# Designing a helical minibinder against a DUF4258 domain

The most distinctive residue at this site is R19, a positively charged arginine on a target helix. Hydrophobic residues (V18, L22, F23) lie near it in sequence, the acidic pair D99 and E103 sits on another helix, and the flexible N-terminal stretch with M1, F2 and I4 completes the surface. The target is the DUF4258 domain-containing protein from the Patescibacteria group. A good binder has to satisfy a charge, cover greasy patches and cope with nearby acids, all at once.

Target sequence: MFRIPKNDAKYHWTNHVVRKMLFYGLSPDRVKRIIRSPKRVEKGIVPETIAVMQPAGTKQRPYEIWSMYSKRGQKKIIITAWRYPGISPIRDEIPIPADIISELKSEGILK

The starting design is an 80-residue minibinder that meets the target with its helices 1 and 3.

Starting binder sequence: NEEERKFRELRKLYKEIVEKMIRMIEEGASEEEVEKFIEEALKELKEVAERIGLEELYEIMAKAIRQEFKIEMKQFRERQ

This is the structural model for those sequences.
């Protein structure tokens, strides 16, 4: 069940990530689970950010769920999230969609 | 379950609105034409949300659509 993300002492949900969560149908609990128990951890595309992933879907129709966040003390600032169709290669850059990159630039999060 | 189905119904309409808005902008619709589309689409979204009991989610979706509009218009103007 999708619940409206609410900021608290541990998590801050940016306006951008809320729009992505609505678009991709990602709940706060799902995103938190990826952050707490990632299958893959990478450097994010913004300095001092972390990108995390869990596989999802079925063997026949696999996909990945990704999120990118930064740490501010004990708080995690959740910057974005998306679904990647299929299985991304481990040695490639993180598979962040071009529209998300453009949106982050437009919102001043990425230069 | 019933609440998941209601969410999927509302999210489907939300996605369709965002996708059409972006398409209109990319195809050169005027800002005024897009604003009129958004107002009519938000009216429908609100009516559906009220019918299925998800009014608080409507408020967040409406805010998200207006944010997306501003971003898409900015990106379009920067490409010109």
């Amino acid at each position: 069940m999708f619940r409206i993300p609410k900021n608290d002492a541990k998590y801050h949900w940016t306006n951008h990530v809320v729009r992505k969560m609505l678009f991709y149908g990602l709940s706060p609990d799902r995103v938190k689970r990826i952050i707490r128990s990632p299958k893959r951890v990478e450097k994010g595309i913004v300095p001092e950010t972390i990108a995390v992933m869990q596989p999802a879907g079925t063997k026949q129709r696999p996909y990945e769920i990704w999120s990118m966040y930064s740490k501010r003390g004990q708080k995690k600032i959740i910057i974005t999230a998306w679904r990647y169709p299929g299985i991304s290669p481990i040695r490639d850059e993180i598979p962040i969609p071009a529209d998300i990159i453009s949106e982050l630039k437009s919102e001043g999060i990425l230069k | 379950n019933e609440e998941e189905r209601k969410f999927r119904e509302l999210r489907k309409l939300y996605k369709e609105i965002v996708e059409k808005m972006i398409r209109m902008i990319e195809e050169g619709a005027s800002e005024e034409e897009v604003e009129k589309f958004i107002e009519e689409a938000l009216k429908e979204l609100k009516e559906v949300a009220e019918r299925i009991g998800l009014e608080e989610l409507y408020e967040i979706m409406a805010k998200a659509i207006r944010q997306e509009f501003k971003i898409e218009m900015k990106q379009f103007r920067e490409r010109q």

In the starting model, binder helix 1 lays F7 on target F2, Y14 on L22 and K15 on F23, while R11 hydrogen-bonds to the backbone of F23. Binder helix 3 places L57 on F2, I60 on I4 and M61 on L22. Further along, A64, Q67 and E68 gather around R19, with E68 forming a salt bridge to it.

Every structure and every change in binding described here is computed by a model; none has been measured in a laboratory. Each round mutates the best design so far, the parent.

## E4->R + K63->E

Both mutations reverse a charge at the edge of the interface. On binder helix 1, E4 only grazes target M1; on helix 3, K63 makes a similarly light contact with N15. The predicted effect on affinity of E4->R + K63->E is strongly detrimental, and the parent stays. In the model R4 now rests against M1, while E63 has no lasting contact with the target. These small shifts do not explain so large a predicted loss, and the pair cannot be separated.

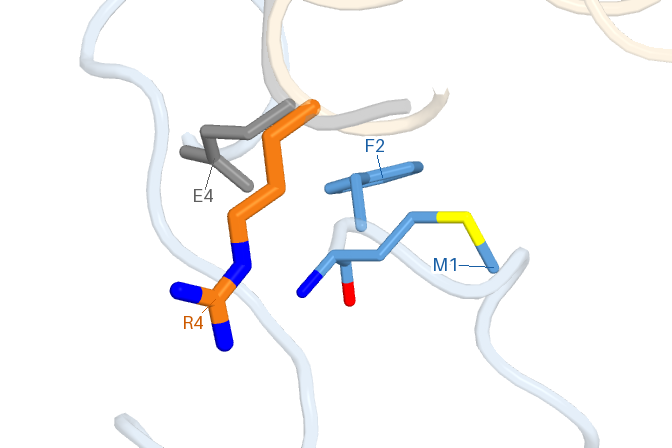
Close-up of E4->R, with the old side chain in gray, the new one in orange and target residues M1 and F2 in blue. These views use one predicted model apiece and draw its polar contacts as dashes; the text counts only contacts that most of the models share.

## K15->T + K74->S

K15, on helix 1, lies along the ring of target F23. K74, on helix 3, hydrogen-bonds to the backbone of S106. Both give way to small, uncharged residues. I'd call K15->T + K74->S a clear loser for binding the target, as far as the prediction goes, so the parent is retained. The model does not settle on a reliable placement for this variant, so its contacts cannot be read. Lost reach at one or both positions is a plausible cause.

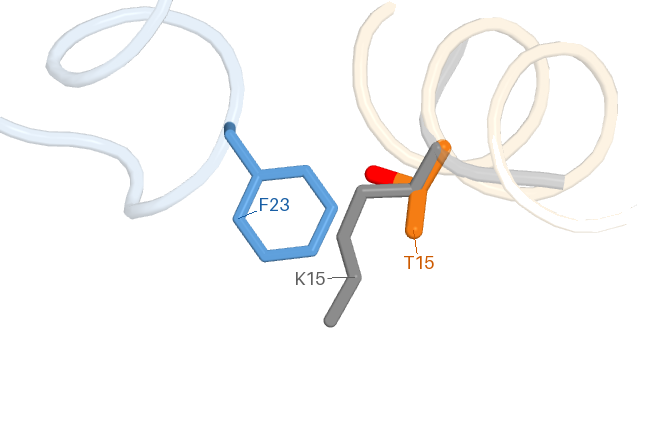
Close-up of K15->T, the variant laid onto the earlier design's pose, with target residue F23.

## A64->L

A64 sits in the middle of binder helix 3, its small side chain against target R19. Leucine keeps the nonpolar character but adds bulk. Predicted scoring of A64->L against the target places it far below the running best, and alanine stays. No trustworthy arrangement emerges for L64. The likely reason is size: where the helix runs close to R19, a larger side chain may not fit.

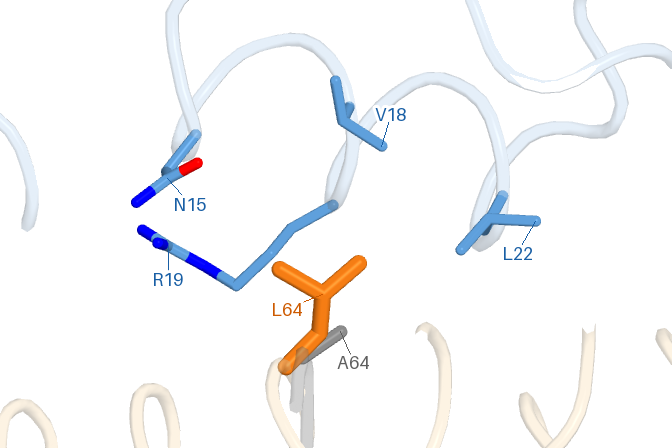
Close-up of A64->L, with target residues N15, V18, R19 and L22.

## E3->M

E3, near the start of helix 1, rests against target M1. Methionine swaps its charge for a flexible, nonpolar side chain. Taken alone, the E3->M variant is predicted to bind the target about as tightly as the running best, so the parent is not replaced. M3 still covers M1. Since the contact survives, the model seems to have little preference between the two side chains here.

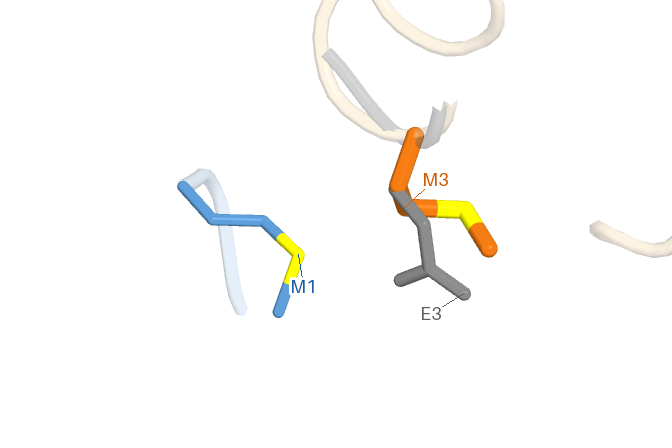
Close-up of E3->M, with target residue M1.

## Y14->H + E68->S

Y14 on helix 1 covers target L22. E68 on helix 3 forms the salt bridge with R19, though it also sits near the like-charged E103. Histidine and serine replace them. The predicted effect on affinity of Y14->H + E68->S is strongly detrimental; the parent carries on unchanged. The variant has no dependable modelled pose. Serine cannot supply the negative charge that pairs with R19, which probably contributes, but the share owed to Y14->H is unknown.

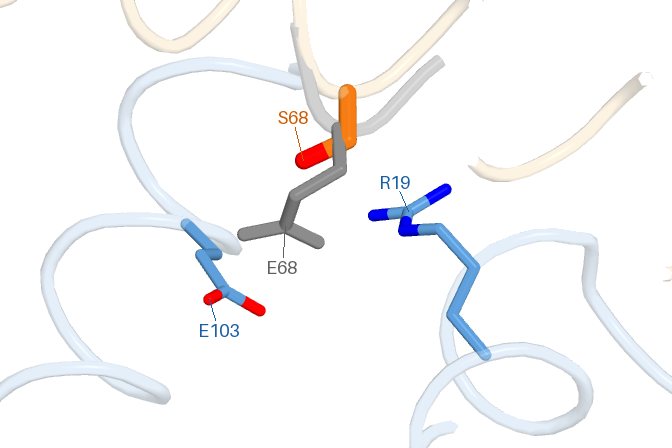
Close-up of E68->S, the variant laid onto the earlier design's pose, with target residues R19 and E103.

## A64->R

This round returns to A64, still lying against target R19, and introduces a long, positively charged side chain. I'd call A64->R a heavy loser for binding the target, on the model's prediction, and alanine remains in the parent. Again the model cannot place the variant with confidence. Bulk is the explanation that fits both leucine and arginine at this position; a second positive charge near R19 may add to the problem.

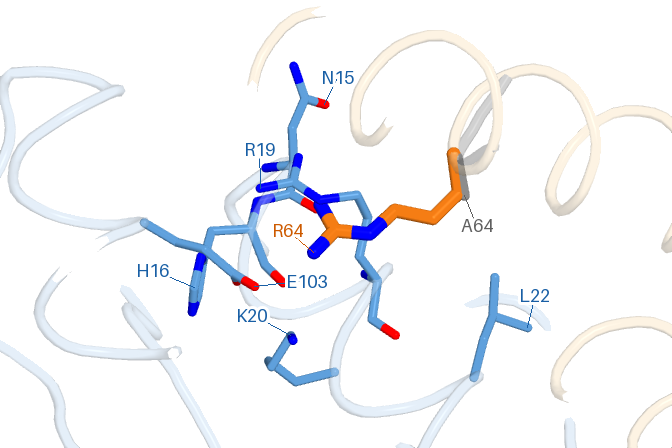
Close-up of A64->R, the variant laid onto the earlier design's pose, with target residues N15, H16, R19, K20, L22 and E103.

## K15->M

K15 again, with its side chain along target F23. Methionine is of similar length but carries no charge. Predicted scoring of K15->M against the target places it far below the running best, so lysine stays. M15 still lies on F23 in the model. The listed contact is therefore preserved, and it does not explain the size of the predicted loss.

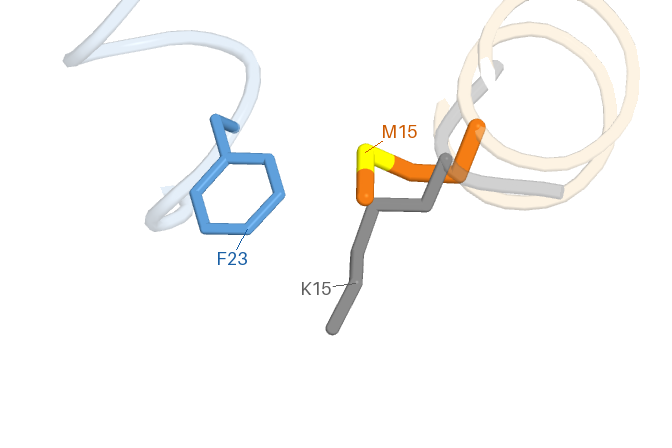
Close-up of K15->M, with target residue F23.

## K15->R + E68->D

Both mutations preserve charge. K15, against target F23, becomes the bulkier arginine; E68, bridging to R19 and close to E103, becomes the shorter aspartate. Taken together, the K15->R + E68->D variant is predicted to bind the target much less tightly than the running best, and the parent is kept. R15 still covers F23 and D68 still pairs with R19, with E103 nearby as before. The contacts offer no explanation, and the pair leaves open which change matters.

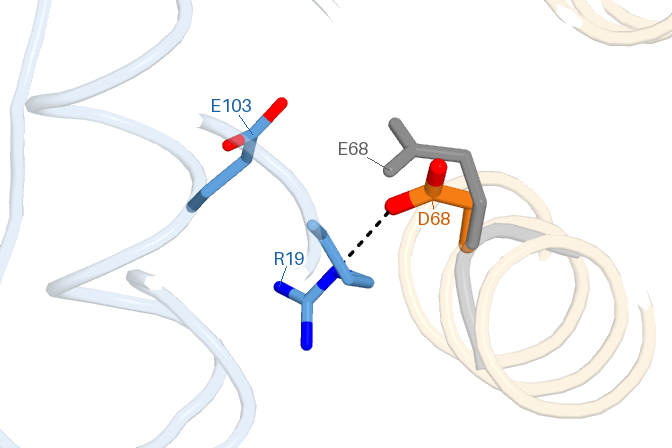
Close-up of E68->D, with target residues R19 and E103.

## I22->K

I22, further along helix 1, has no lasting contact with the target in the parent. Lysine gives this position length and a positive charge. The predicted effect on affinity of I22->K is beneficial, and K22 is carried forward in a new parent. Its side chain forms salt bridges with target D99 and E103, despite lying near the like-charged K20. The attraction to the two acids probably outweighs that repulsion.

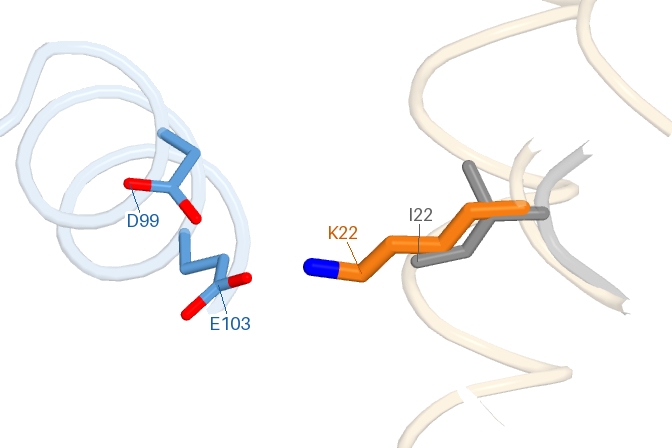
Close-up of I22->K, with target residues D99 and E103.

## K22->E

The same position is now tested with the opposite charge. K22 bridges to target D99 and E103, with K20 close by. I'd call K22->E a loser for binding the target, by the model's prediction, and K22 stays in the parent. E22 makes no steady contact with the target. A negative side chain would be expected to be repelled by D99 and E103, which fits the loss of both salt bridges.

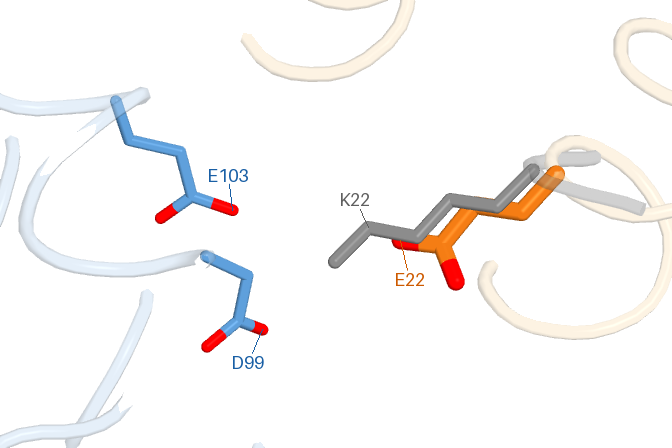
Close-up of K22->E, with target residues D99 and E103.

## Q75->I

Q75 lies towards the end of helix 3. It hydrogen-bonds to target S106 and to the backbone of S102, and also rests against S102. Isoleucine can make none of these hydrogen bonds through its side chain. Predicted scoring of Q75->I against the target places it above the running best, and I75 joins K22 in the new parent. I75 nestles against S102, E103 and S106. Elsewhere, E68 lies closer along R19, I71 reaches E103, and R79 hydrogen-bonds to S102. Broader nonpolar contact may repay the lost hydrogen bonds.

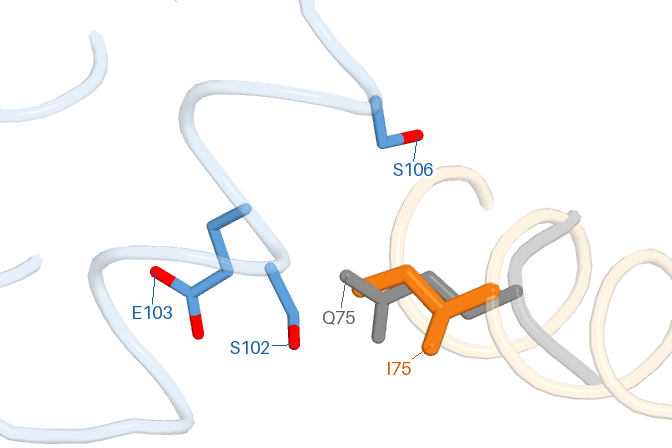
Close-up of Q75->I, with target residues S102, E103 and S106.

## R11->K

R11 on helix 1 touches target L22 and G25 and hydrogen-bonds to the backbone of F23. Lysine keeps the positive charge. Taken alone, the R11->K variant is predicted to bind the target far less tightly than the running best, so arginine remains. K11 keeps only the contact with G25, and on helix 3 Q67 loses N15 while E68 loses its packing against R19. Charge alone appears insufficient: arginine's larger, hydrogen-bonding head group is probably what this spot uses.

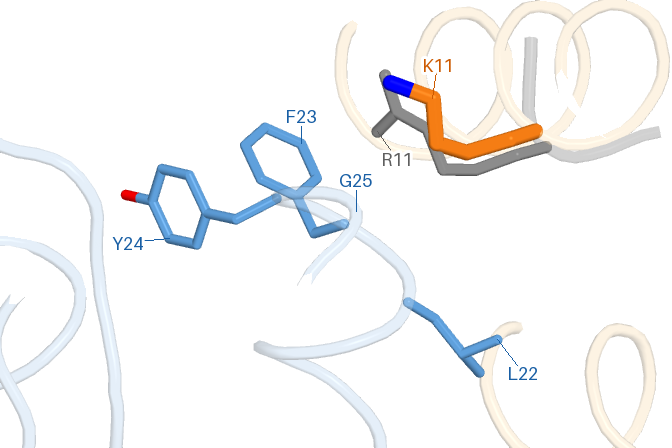
Close-up of R11->K, with target residues L22, F23, Y24 and G25.

## E68->D

This mutation is now tried by itself. E68 both lies along target R19 and bridges to it, with E103 close by. The predicted effect on affinity of E68->D is neutral, and the parent keeps glutamate. D68 retains the salt bridge but not the packing along R19, and Q67 no longer rests on N15. The preserved negative charge probably explains the tolerance. The result also casts suspicion on K15->R in the earlier pair, though that pair was tested in a different parent.

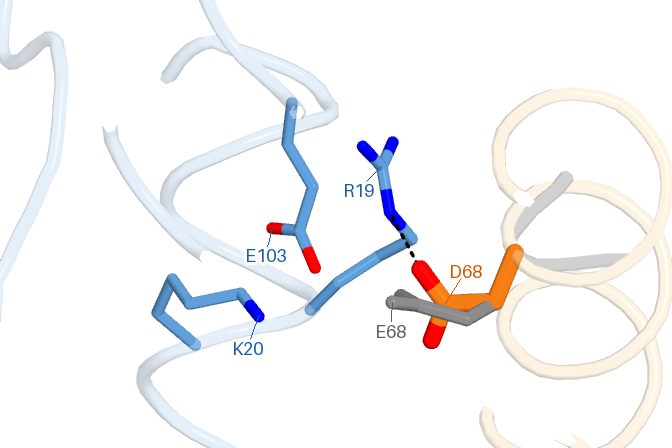
Close-up of E68->D, with target residues R19, K20 and E103.

## I60->L + Q67->E

I60 on helix 3 contacts target I4. Q67, further along, covers N15 and R19 and hydrogen-bonds to R19. One mutation reshapes a greasy side chain; the other adds a negative charge. I'd call I60->L + Q67->E a winner for binding the target, again as a prediction, and both enter the new parent. L60 reaches I4, V18 and L22, while E67 bridges to R19 and still touches N15. E3 again meets M1 and K63 hydrogen-bonds to N15, but E68 loses its packing on R19 and R79 its bond to S102. Wider nonpolar contact and a new charge pair could both help; their shares cannot be divided.

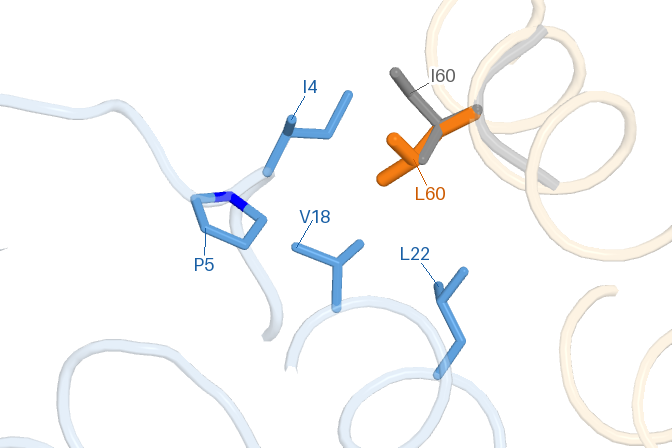
Close-up of I60->L, with target residues I4, P5, V18 and L22.

## E68->K + I75->F

E68 bridges to target R19 near E103, and I75 sits against S102, E103 and S106. Here lysine reverses the first residue's charge and phenylalanine enlarges the second. Predicted scoring of E68->K + I75->F against the target places it far below the running best, and neither mutation is kept. The variant's pose is too uncertain to interpret. Lysine would face R19 with a like charge, a probable source of trouble, but the effect of phenylalanine remains hidden.

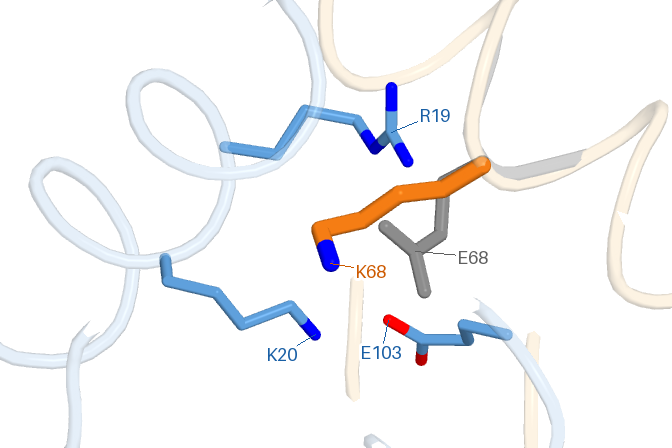
Close-up of E68->K, the variant laid onto the earlier design's pose, with target residues R19, K20 and E103.

## L57->G

L57 on helix 3 covers target F2. Glycine removes the side chain altogether. Taken alone, the L57->G variant is predicted to bind the target less tightly than the running best, so leucine stays. G57 has no steady contact. L60 turns to F2 but gives up V18, E56 loses I4, and K63 loses its hydrogen bond to N15; E68 gains a salt bridge with K20. The missing nonpolar cover over F2 is the likeliest cost.

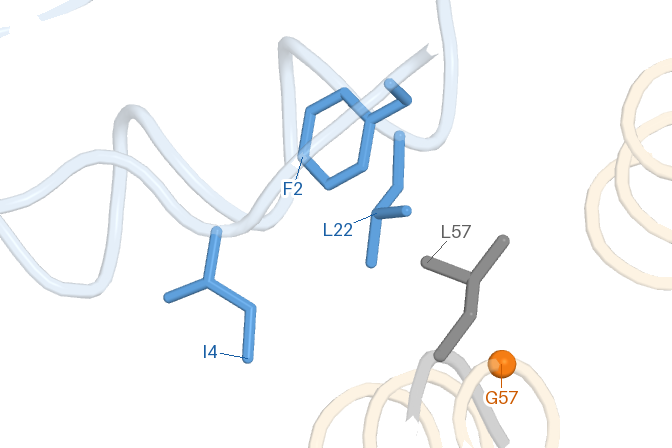
Close-up of L57->G, with target residues F2, I4 and L22.

## E19->L

E19 on helix 1 rests against target F23. Leucine exchanges its charge for a fully nonpolar side chain. The predicted effect on affinity of E19->L is close to nil, and the parent is unchanged. L19 keeps the contact with F23, while K63 loses its hydrogen bond to N15. As the main contact persists, the charge at position 19 seems to matter little.

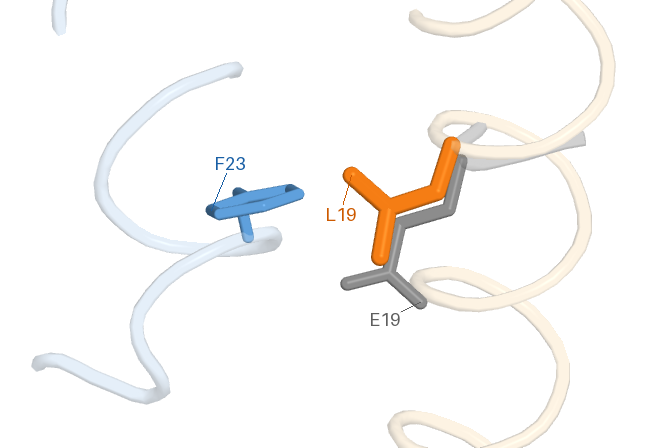
Close-up of E19->L, with target residue F23.

## E3->D + E68->K

E3 rests against target M1, and E68 holds its salt bridge with R19 near E103. Aspartate shortens the first side chain; lysine reverses the charge of the second. I'd call E3->D + E68->K a severe loser for binding the target, as modelled, and the parent stands. No reliable pose is available. The like charges of K68 and R19 offer a reasonable explanation, although E3->D cannot be cleared of blame.

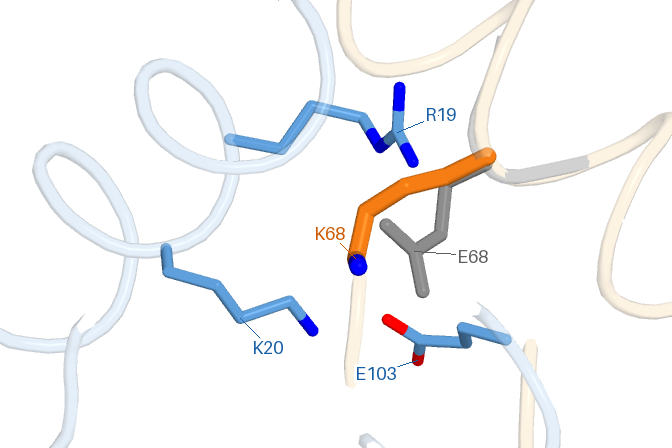
Close-up of E68->K, the variant laid onto the earlier design's pose, with target residues R19, K20 and E103.

## E4->L + R11->W

E4 only skims target M1. R11 hydrogen-bonds to the backbone of L22 and F23 and lies against G25. Both charged residues become hydrophobic, one of them large and aromatic. Predicted scoring of E4->L + R11->W against the target places it far below the running best, and the parent is retained. The model finds no pose worth reading. Tryptophan cannot reproduce arginine's set of hydrogen bonds, a likely factor, while the part played by E4->L is unresolved.

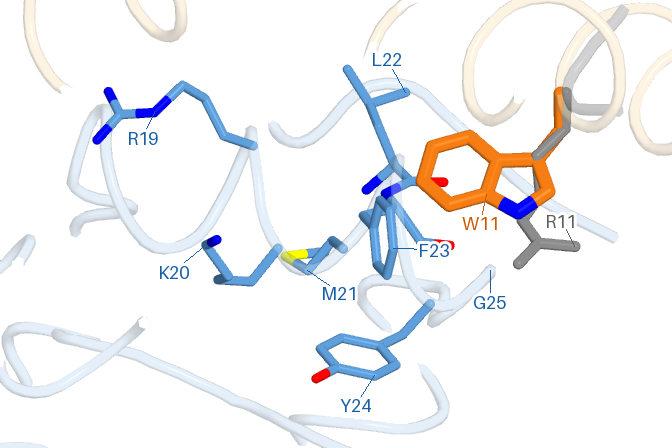
Close-up of R11->W, the variant laid onto the earlier design's pose, with target residues R19, K20, M21, L22, F23, Y24 and G25.

## The best design

The best design carries I22->K, I60->L, Q67->E and Q75->I. It is predicted to bind far better than the starting design, and its modelled interface is confident.

Final binder sequence: NEEERKFRELRKLYKEIVEKMKRMIEEGASEEEVEKFIEEALKELKEVAERIGLEELYELMAKAIREEFKIEMKIFRERQ

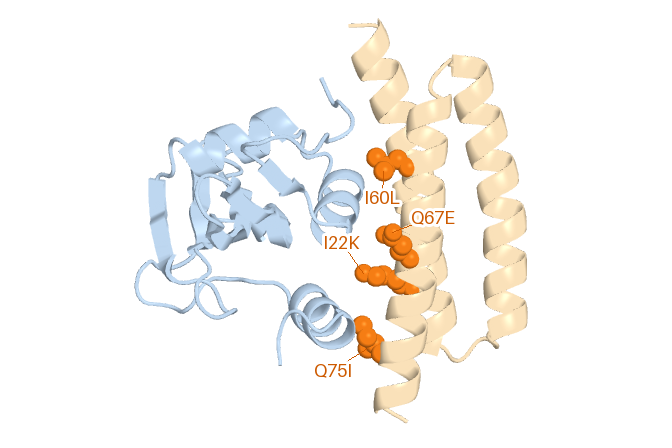
The whole final complex, with the target in pale blue, the binder in pale orange and the side chains that differ from the start as orange spheres.

## What this target wants from a binder

Around target R19, the predictions favor negative charge beside a small residue. Position 68 tolerates glutamate or aspartate, while variants with serine or lysine there fare badly, always alongside a second mutation. Glutamate at 67 adds another salt bridge, though its benefit is not separated from that of L60. Position 64 should stay alanine: both larger replacements are predicted to be much worse.

Facing D99 and E103, position 22 wants a long, positive side chain. Lysine is favored over both isoleucine and glutamate. Near S102 and S106, isoleucine at 75 is favored over glutamine; phenylalanine there is seen only beside a disruptive charge reversal, so its own effect is unknown.

On helix 1, R11 is best kept, since even lysine is predicted to be a poor substitute. K15 also looks worth keeping, although its contact with F23 does not explain why. By contrast, positions 3 and 19 accept either glutamate or a nonpolar residue, and offer little to gain from the changes tried.

Over the N-terminal stretch, the predictions favor nonpolar cover: leucine at 57 for F2 and, with the doubt of a paired change, leucine at 60 for I4, V18 and L22. The things to avoid are bulk at 64, positive charge at 68, negative charge at 22 and a missing side chain at 57.